# Shaping a nanobody against a UPF0033 domain-containing protein

A phenylalanine sits where a proline-bearing loop enters a helix, offering an aromatic ring amid hydrophobic and charged neighbors. This site belongs to our target, a UPF0033 domain-containing protein, and the binder is a nanobody.

Target sequence: MTHHLQVLGYVCPFPVVEAEKAMANLAPGDELVIDFDCTQATESLPRWAMQHGYRVTAFEQTGDAQWRIRIQKAS

Starting nanobody: EVQLVESGGGLVQAGGSLRLFCAASGFTSSIRTTAWLRQAPGKRREWVAMILSSGFTLYADSVKDRFTISRDNAKNTVSLQMNSLKPEDTAIYFCAAHAEVPGRGNPGFAHWGQGTQVTVSS

The predicted pose of the binder on its target:
């Protein structure tokens, strides 16, 4: 299952706060796709995923100061 | 109802250290995220450090590697260790607790302390 989280316009540090809330509602094996434009989140989201044992499956820049990261909840 | 009380502010020389404390009382089991923010005269309030319920920590770039946020669940306190202080760190420091606020845009903090003054002299 893939869940999309749109946090464009969220100031740092709130993208990671919303990612943690969204991931808590997902089942093991589900994927969270996050669109964000907070530059700090390019460091904090991968680090947050690693600390929880989640798997980063993709990370790309999608625009000027805009990114998308795909994180799979561990199965 | 959550109540937050800051302490530990004061006057310190540049290069010095200070430790702030935030004591939480009331319905503390509802607190998911605690943050320190600061406001210098004539400036917008800015976030400084945050600790999530999971223990994950975040820092503003301006304080990274100098400040450390930590939590003591037994005492319902969150602290901010501030090292290598600079005159630009002078501000009123606020403890805030994140509540889930409905809506889009900039989610906010529902609970705030009164603030504690930190003054760093050169």
């Amino acid at each position: 299952m893939t869940h999309h989280l749109q946090v464009l316009g969220y100031v740092c540090p709130f993208p990671v706060v919303e990612a943690e809330k969204a991931m808590a509602n997902l089942a093991p094996g589900d994927e969270l796709v996050i669109d964000f434009d907070c530059t700090q989140a390019t460091e904090s989201l991968p680090r947050w995923a690693m600390q929880h044992g989640y798997r980063v499956t993709a990370f790309e820049q999608t625009g000027d100061a805009q990114w998308r990261i795909r994180i799979q909840k561990a199965s | 109802e959550v109540q937050l009380v800051e302490s530990g502010g004061g006057l310190v020389q540049a290069g010095g250290s200070l430790r702030l404390f935030c004591a939480a009382s009331g319905f503390t089991s509802s607190i998911r995220t605690t943050a320190w923010l600061r406001q210098a005269p004539g400036k917008r309030r800015e976030w400084v450090a945050m600790i999530l319920s999971s223990g994950f920590t975040l820092y503003a770039d301006s304080v990274k590697d100098r400040f450390t946020i930590s939590r003591d669940n037994a005492k319902n306190t969150v602290s901010l260790q501030m090292n290598s202080l600079k005159p630009e760190d002078t501000a009123i420091y606020f403890c805030a607790a994140h509540a889930e606020v409905p809506g889009r845009g900039n989610p906010g903090f529902a609970h705030w302390g009164q603030g504690t003054q930190v003054t760093v002299s050169s």

All structures and binding outcomes here come from computation, not experiment. Each trial changes the incumbent, the best design so far. Residues belong to the binder unless marked as the target's, and numbering is sequential along each chain, not by an antibody scheme.

## Trial 1

Problem: Phe56 in CDR2 rests against target Val16, Ser44, Arg47, Trp48 and Gln51. What does p.Phe56Trp do?

Solution: It is expected to hurt badly, and no reliable pose emerges. The larger ring probably overfills this niche.

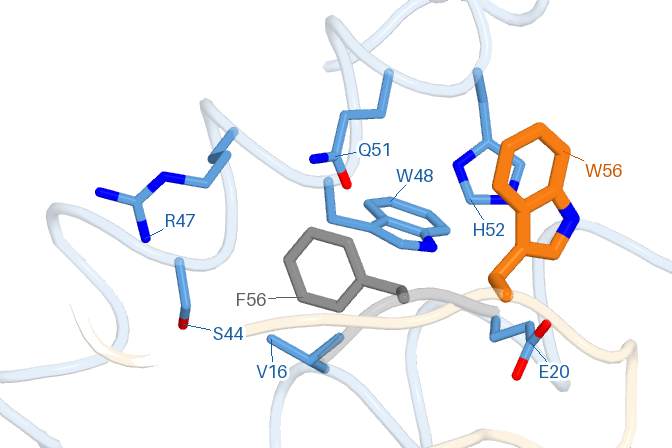
The change p.Phe56Trp (old side chain gray, new orange) near target Val16, Arg47, Trp48 and Gln51 (blue). Each close-up shows one of several predicted models, with close polar atoms joined by dashes; only those that persist from model to model count as bonds in the text.

## Trial 2

Problem: Asn106 in CDR3 grazes target Gly9 and Tyr10. How does p.Asn106Ser fare?

Solution: It is predicted to be harmless, but is not adopted. Serine makes no lasting contact, suggesting that the amide contributes little.

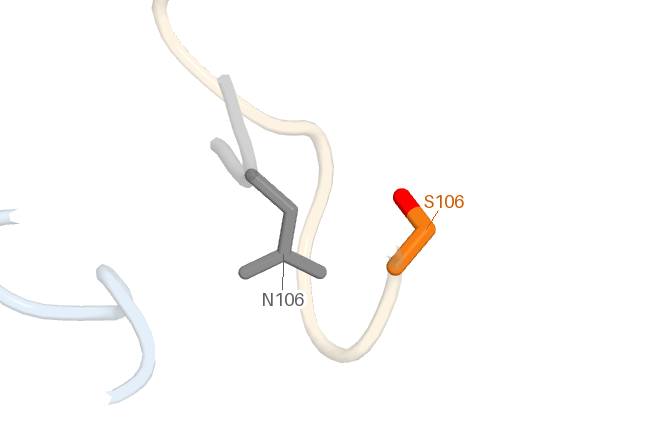
The change p.Asn106Ser, with the old binder overlaid on the new pose.

## Trial 3

Problem: Ser54 in CDR2 hydrogen-bonds to target Glu20. What follows from p.Ser54His?

Solution: The change is predicted to be harmful, and the pose becomes uncertain. A ring may not fit where the small hydroxyl does.

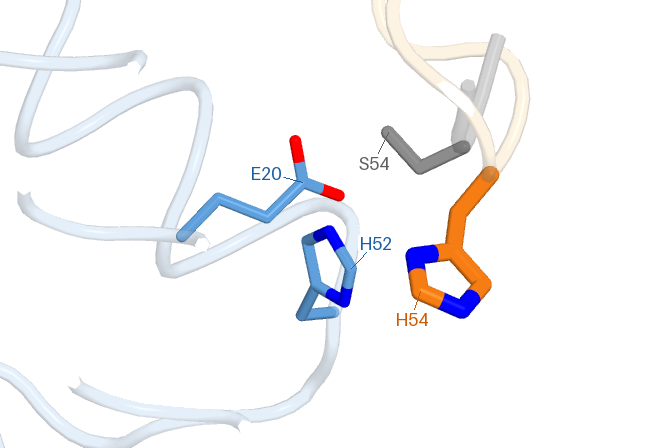
The change p.Ser54His beside target Glu20 and His52.

## Trial 4

Problem: In CDR3, Gly105 brushes target Tyr10 and Phe109 lies against target Phe14. What about p.Gly105Met + p.Phe109Ser?

Solution: The pair is predicted to destabilize the complex greatly, leaving no dependable pose. Lost aromatic packing is plausible, though methionine may contribute.

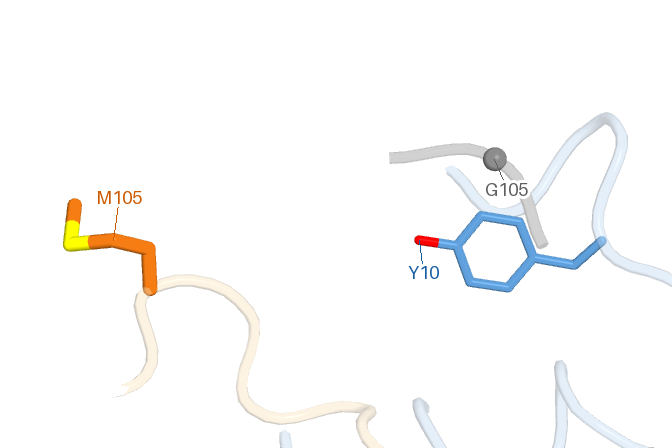
The change p.Gly105Met near target Tyr10, overlaid on the earlier pose.

## Trial 5

Problem: Asn106 skims target Gly9 and Tyr10, while Phe109 meets target Phe14. What does p.Asn106Trp + p.Phe109Ile do?

Solution: Together they are expected to hurt severely. The binder cannot be placed confidently; isoleucine may replace a ring poorly, or tryptophan may crowd the loop.

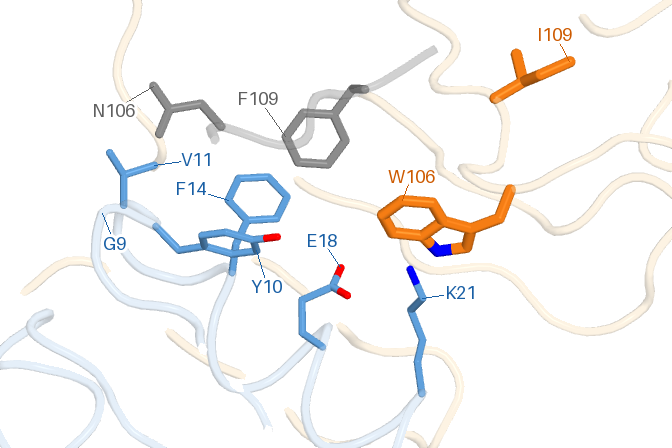
The changes p.Asn106Trp + p.Phe109Ile near target Tyr10 and Phe14, overlaid on the earlier pose.

## Trial 6

Problem: Phe109 contacts target Phe14. How does p.Phe109Leu fare alone?

Solution: It is predicted to be very harmful, with no trustworthy pose. Since leucine is also hydrophobic, the flat aromatic shape seems to matter.

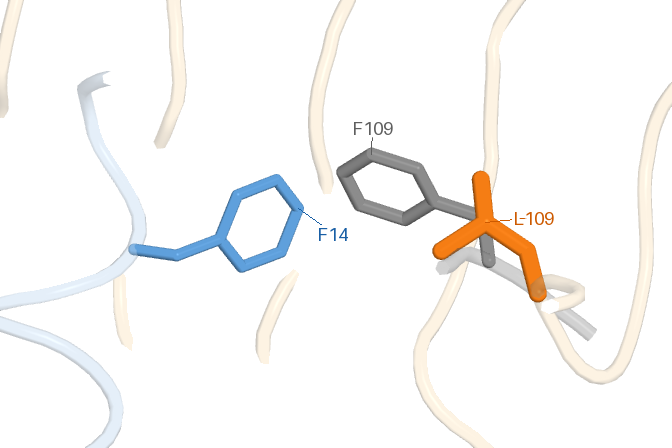
The change p.Phe109Leu beside target Phe14, overlaid on the earlier pose.

## Trial 7

Problem: Ser53 in CDR2 has no persistent target contact. What follows from p.Ser53Lys?

Solution: It is expected to help and joins the incumbent. The backbones of Lys53 and Ser54 now hydrogen-bond to target Glu20, while Met50 leaves target Phe14. The gain may reflect loop positioning more than charge.

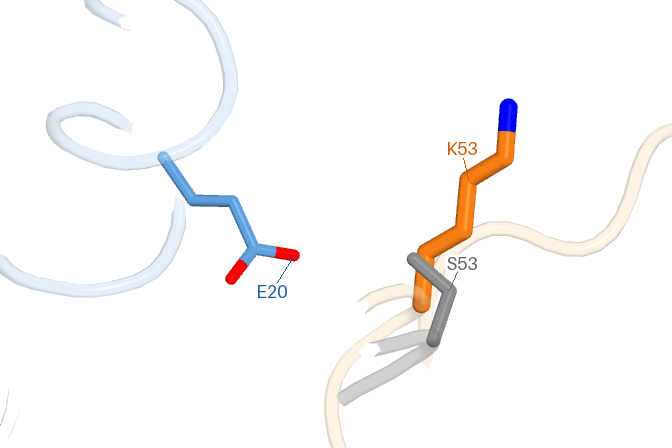
The change p.Ser53Lys beside target Glu20.

## Trial 8

Problem: Thr28 in CDR1 lacks steady contact, and Ala99 in CDR3 touches target Phe14. What about p.Thr28Ile + p.Ala99Val?

Solution: The pair is predicted to be harmful. Neither new residue engages the target; the lost contact might matter, but neither change is isolated.

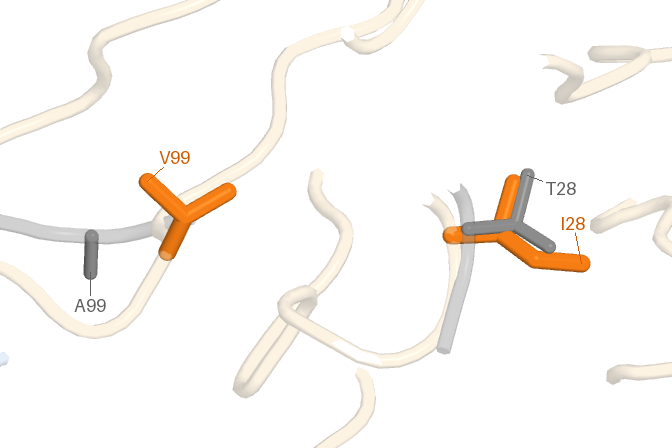
The changes p.Thr28Ile + p.Ala99Val, with the old binder overlaid on the new pose.

## Trial 9

Problem: Glu100 in CDR3 has no regular target partner. What does p.Glu100Ser do?

Solution: It is expected to hurt. Serine grazes target Lys21, and Met50 loses target Val17. Glutamate may supply longer-range attraction to that lysine.

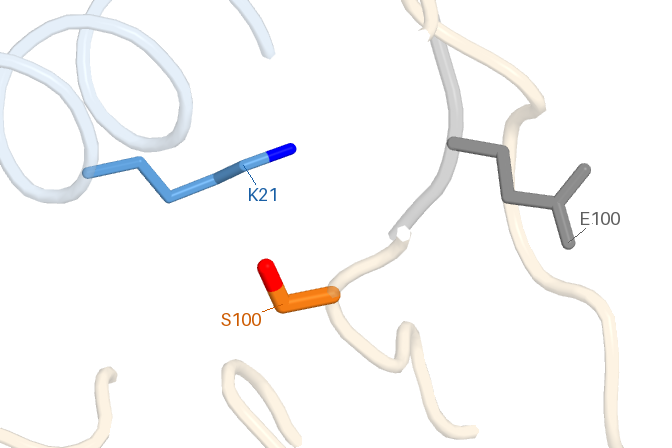
The change p.Glu100Ser near target Lys21, with the old binder overlaid on the new pose.

## Trial 10

Problem: Phe56 nestles among target Val16, Arg47, Trp48 and Gln51, and Thr57's backbone hydrogen-bonds to that arginine. How does p.Phe56Ser + p.Thr57Ile fare?

Solution: This is predicted to destabilize the complex severely. No convincing pose remains, probably because serine leaves the niche empty, although isoleucine could share responsibility.

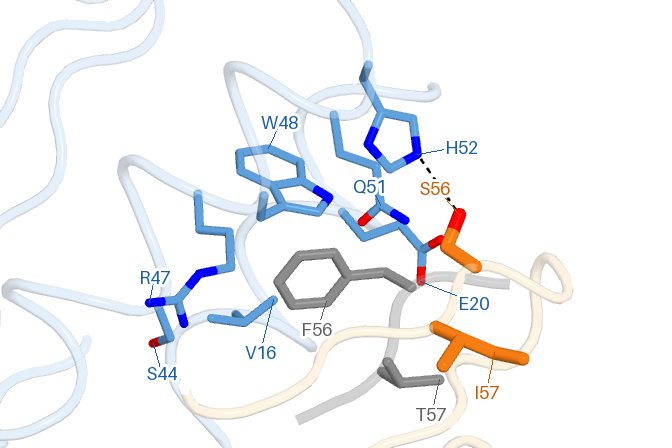
The changes p.Phe56Ser + p.Thr57Ile near target Val16, Arg47, Trp48 and Gln51.

## Trial 11

Problem: Thr33 in CDR1 touches target Val17, while Ala110 in CDR3 has no steady partner. What follows from p.Thr33Met + p.Ala110Ser?

Solution: The pair is predicted to stabilize the complex greatly, and both enter the incumbent. Met33 spans target Phe14 and Val17, while Ser110 stays unengaged. His98 gains target Val17 as Met50 loses it, and Leu58 moves from target Pro13 and Val16 to target Gln40 and Ser44. Methionine's flexible reach plausibly covers the hydrophobic patch better, though credit cannot be divided.

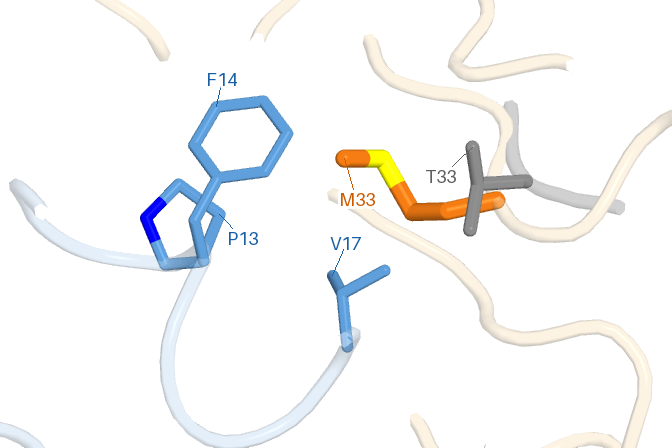
The change p.Thr33Met near target Pro13, Phe14 and Val17.

## Trial 12

Problem: Ala99 now lacks steady contact, and Phe109 still meets target Phe14. What about p.Ala99Val + p.Phe109Tyr?

Solution: Together they are predicted to be helpful, and both carry forward. Tyr109 retains the packing, Val99 stays unengaged, and Leu58 regains target Pro13. Keeping a ring likely preserves the fit, but the source of the gain is unresolved.

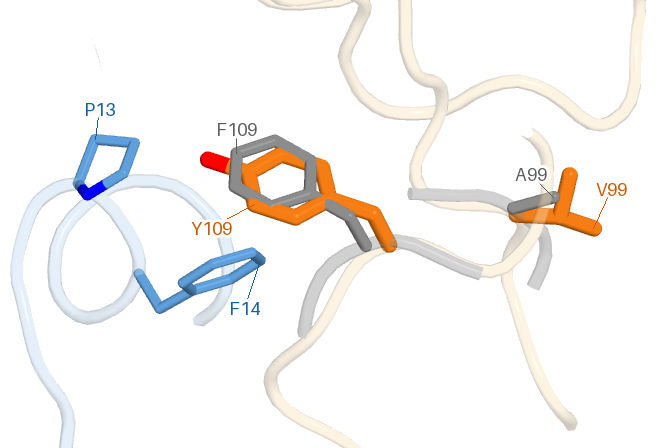
The changes p.Ala99Val + p.Phe109Tyr with target Pro13 and Phe14.

## Trial 13

Problem: Arg32 in CDR1 leans on target Lys21, and Gly108 in CDR3 brushes target Phe14. What does p.Arg32Tyr + p.Gly108Leu do?

Solution: It is expected to hurt. Tyr32 keeps the contact, Leu108 reaches target Phe14 and Val17, and Glu100 forms a salt bridge with target Lys21. However, Met33, Lys53 and Pro107 lose target Phe14, Glu20 and Tyr10, respectively. Leucine may displace established partners.

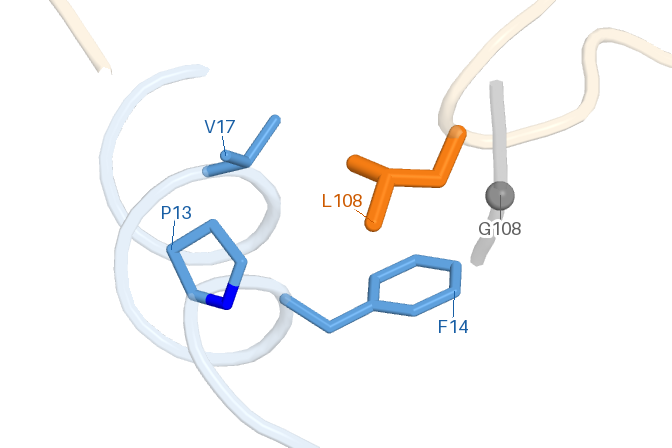
The change p.Gly108Leu near target Pro13, Phe14 and Val17.

## Trial 14

Problem: Ser54 now hydrogen-bonds to target Glu20 and His52. How does p.Ser54Leu fare?

Solution: It is predicted to be harmful. Leucine touches both and keeps the backbone bond to the glutamate, while Leu52 gains target Val16. Packing apparently cannot replace the hydroxyl's hydrogen bonds.

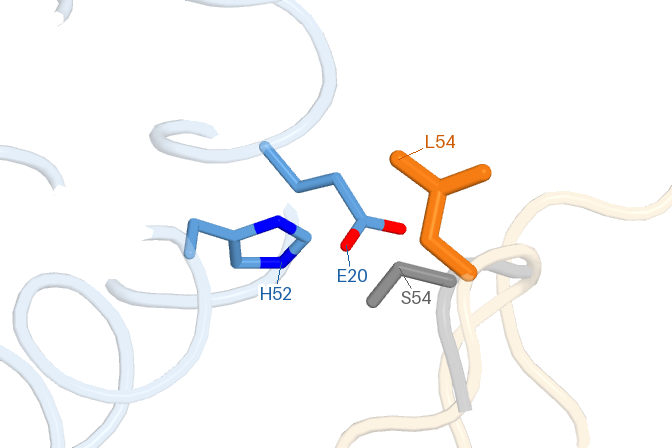
The change p.Ser54Leu beside target Glu20 and His52.

## Trial 15

Problem: His98 in CDR3 contacts target Phe14 and Val17 and hydrogen-bonds to target Lys21; Tyr109 meets target Phe14. What follows from p.His98Leu + p.Tyr109Phe?

Solution: The pair is predicted to destabilize the complex. Phe109 keeps its contact, but Leu98 only skims the patch. Arg32 and Glu100 gain salt bridges to target Glu18 and Lys21, respectively, though Arg32 also nears that like-charged lysine. Losing histidine's mixed contacts or tyrosine's hydroxyl could be responsible.

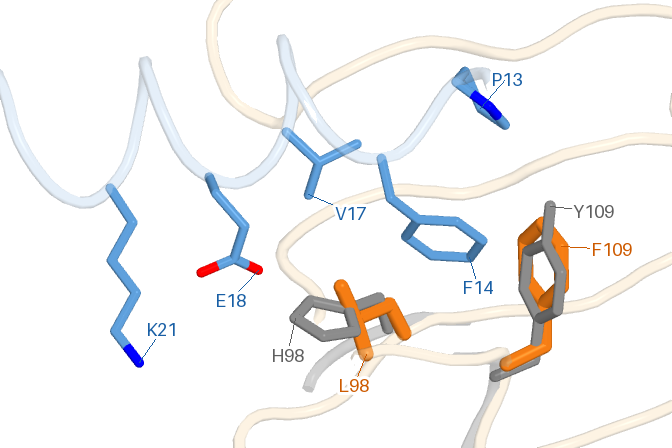
The changes p.His98Leu + p.Tyr109Phe near target Phe14, Val17 and Lys21.

## Trial 16

Problem: Ser54 bonds to target Glu20 and His52, and Tyr109 rests on target Phe14. What about p.Ser54Tyr + p.Tyr109Val?

Solution: This is expected to hurt greatly, and the pose is unresolved. Added bulk at 54 and ring loss at 109 probably both contribute.

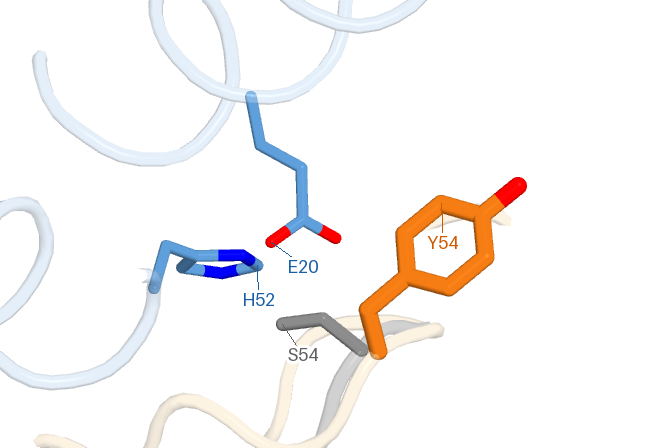
The change p.Ser54Tyr near target Glu20 and His52, overlaid on the earlier pose.

## Trial 17

Problem: In CDR2, Ser54 bonds to target Glu20 and His52, and Tyr59's backbone to target Gln40. What does p.Ser54Asn + p.Tyr59Leu do?

Solution: It is predicted to be very harmful. The pose shifts: Asn54 bonds only to target Glu20, Lys53 loses its backbone bond, and Leu59's backbone bonds to target Arg47. New contacts elsewhere apparently cannot offset the disrupted network.

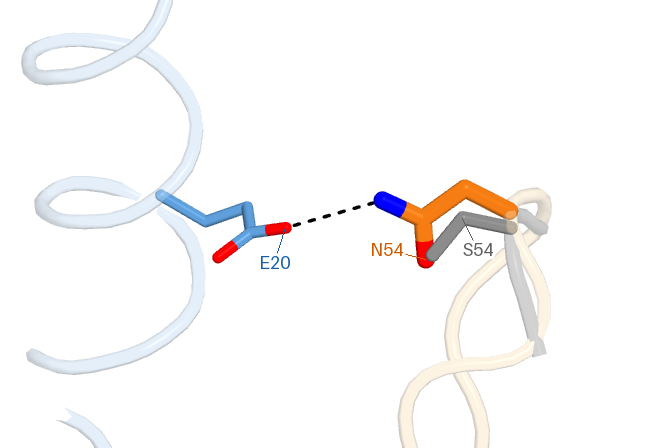
The change p.Ser54Asn near target Glu20, with the old binder overlaid on the new pose.

## Trial 18

Problem: Leu58 in CDR2 touches target Pro13, Gln40 and Ser44, while Asn106 is now unengaged. How does p.Leu58Phe + p.Asn106Tyr fare?

Solution: The pair is expected to hurt. Phe58 trades target Pro13 for target Glu43 and Arg47, Tyr106 reaches target Tyr10, and Lys64 forms a salt bridge with target Glu43. Yet Tyr59 loses its backbone bond, suggesting that extra bulk unseats CDR2.

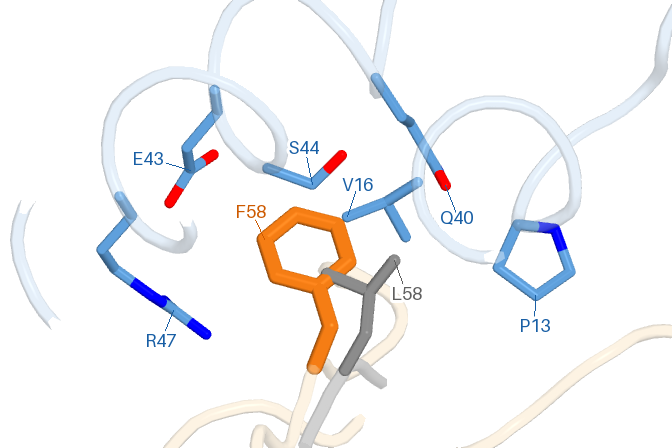
The change p.Leu58Phe near target Pro13, Gln40, Glu43, Ser44 and Arg47.

## Trial 19

Problem: The backbones of Lys53 and Ser54 bond to target Glu20, and serine's hydroxyl to target Glu20 and His52. What follows from p.Lys53His + p.Ser54Asn?

Solution: Together they are predicted to destabilize the complex sharply. His53 bonds to target Glu20 and Asn54 to target His52, but both backbone bonds vanish, which likely loosens the loop.

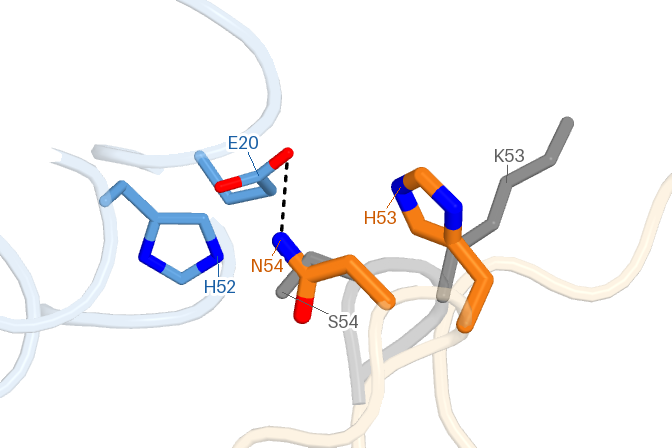
The changes p.Lys53His + p.Ser54Asn beside target Glu20 and His52.

## What this target wants

The best design comes from trial 12 and carries p.Thr33Met + p.Ser53Lys + p.Ala99Val + p.Phe109Tyr + p.Ala110Ser. Its modelled interface is confident, and its predicted binding far exceeds the starting design's.

Final nanobody: EVQLVESGGGLVQAGGSLRLFCAASGFTSSIRMTAWLRQAPGKRREWVAMILKSGFTLYADSVKDRFTISRDNAKNTVSLQMNSLKPEDTAIYFCAAHVEVPGRGNPGYSHWGQGTQVTVSS

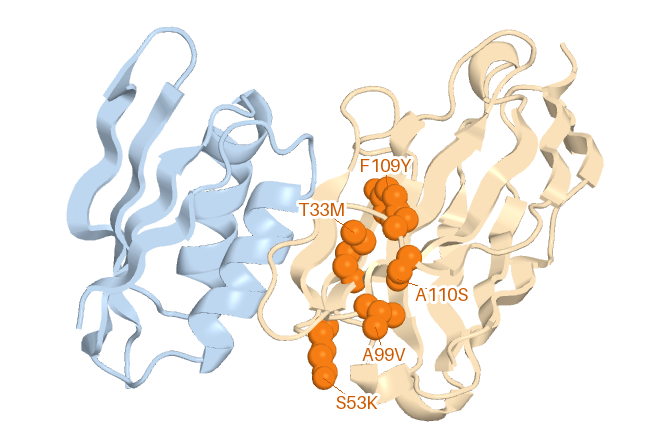
The final complex, with the target pale blue, the binder pale orange and changed side chains as orange spheres.

Around target Phe14 and Val17, the predictions favor an aromatic ring at binder position 109, accompanied by flexible, hydrophobic Met33 and by His98, which also bonds to target Lys21. Support for the latter two comes only from paired changes.

In CDR2, they favor a phenylalanine-sized ring at 56, small polar Ser54 facing target Glu20 and His52, and moderately sized Leu58. Backbone hydrogen bonds from Lys53, Ser54, Thr57 and Tyr59 appear to seat this loop. Glutamate is preferred to serine at 100, even without steady contact.

The predictions discourage enlarging 54, resizing 56, removing the ring at 109, and adding bulky contacts at the expense of backbone hydrogen bonds.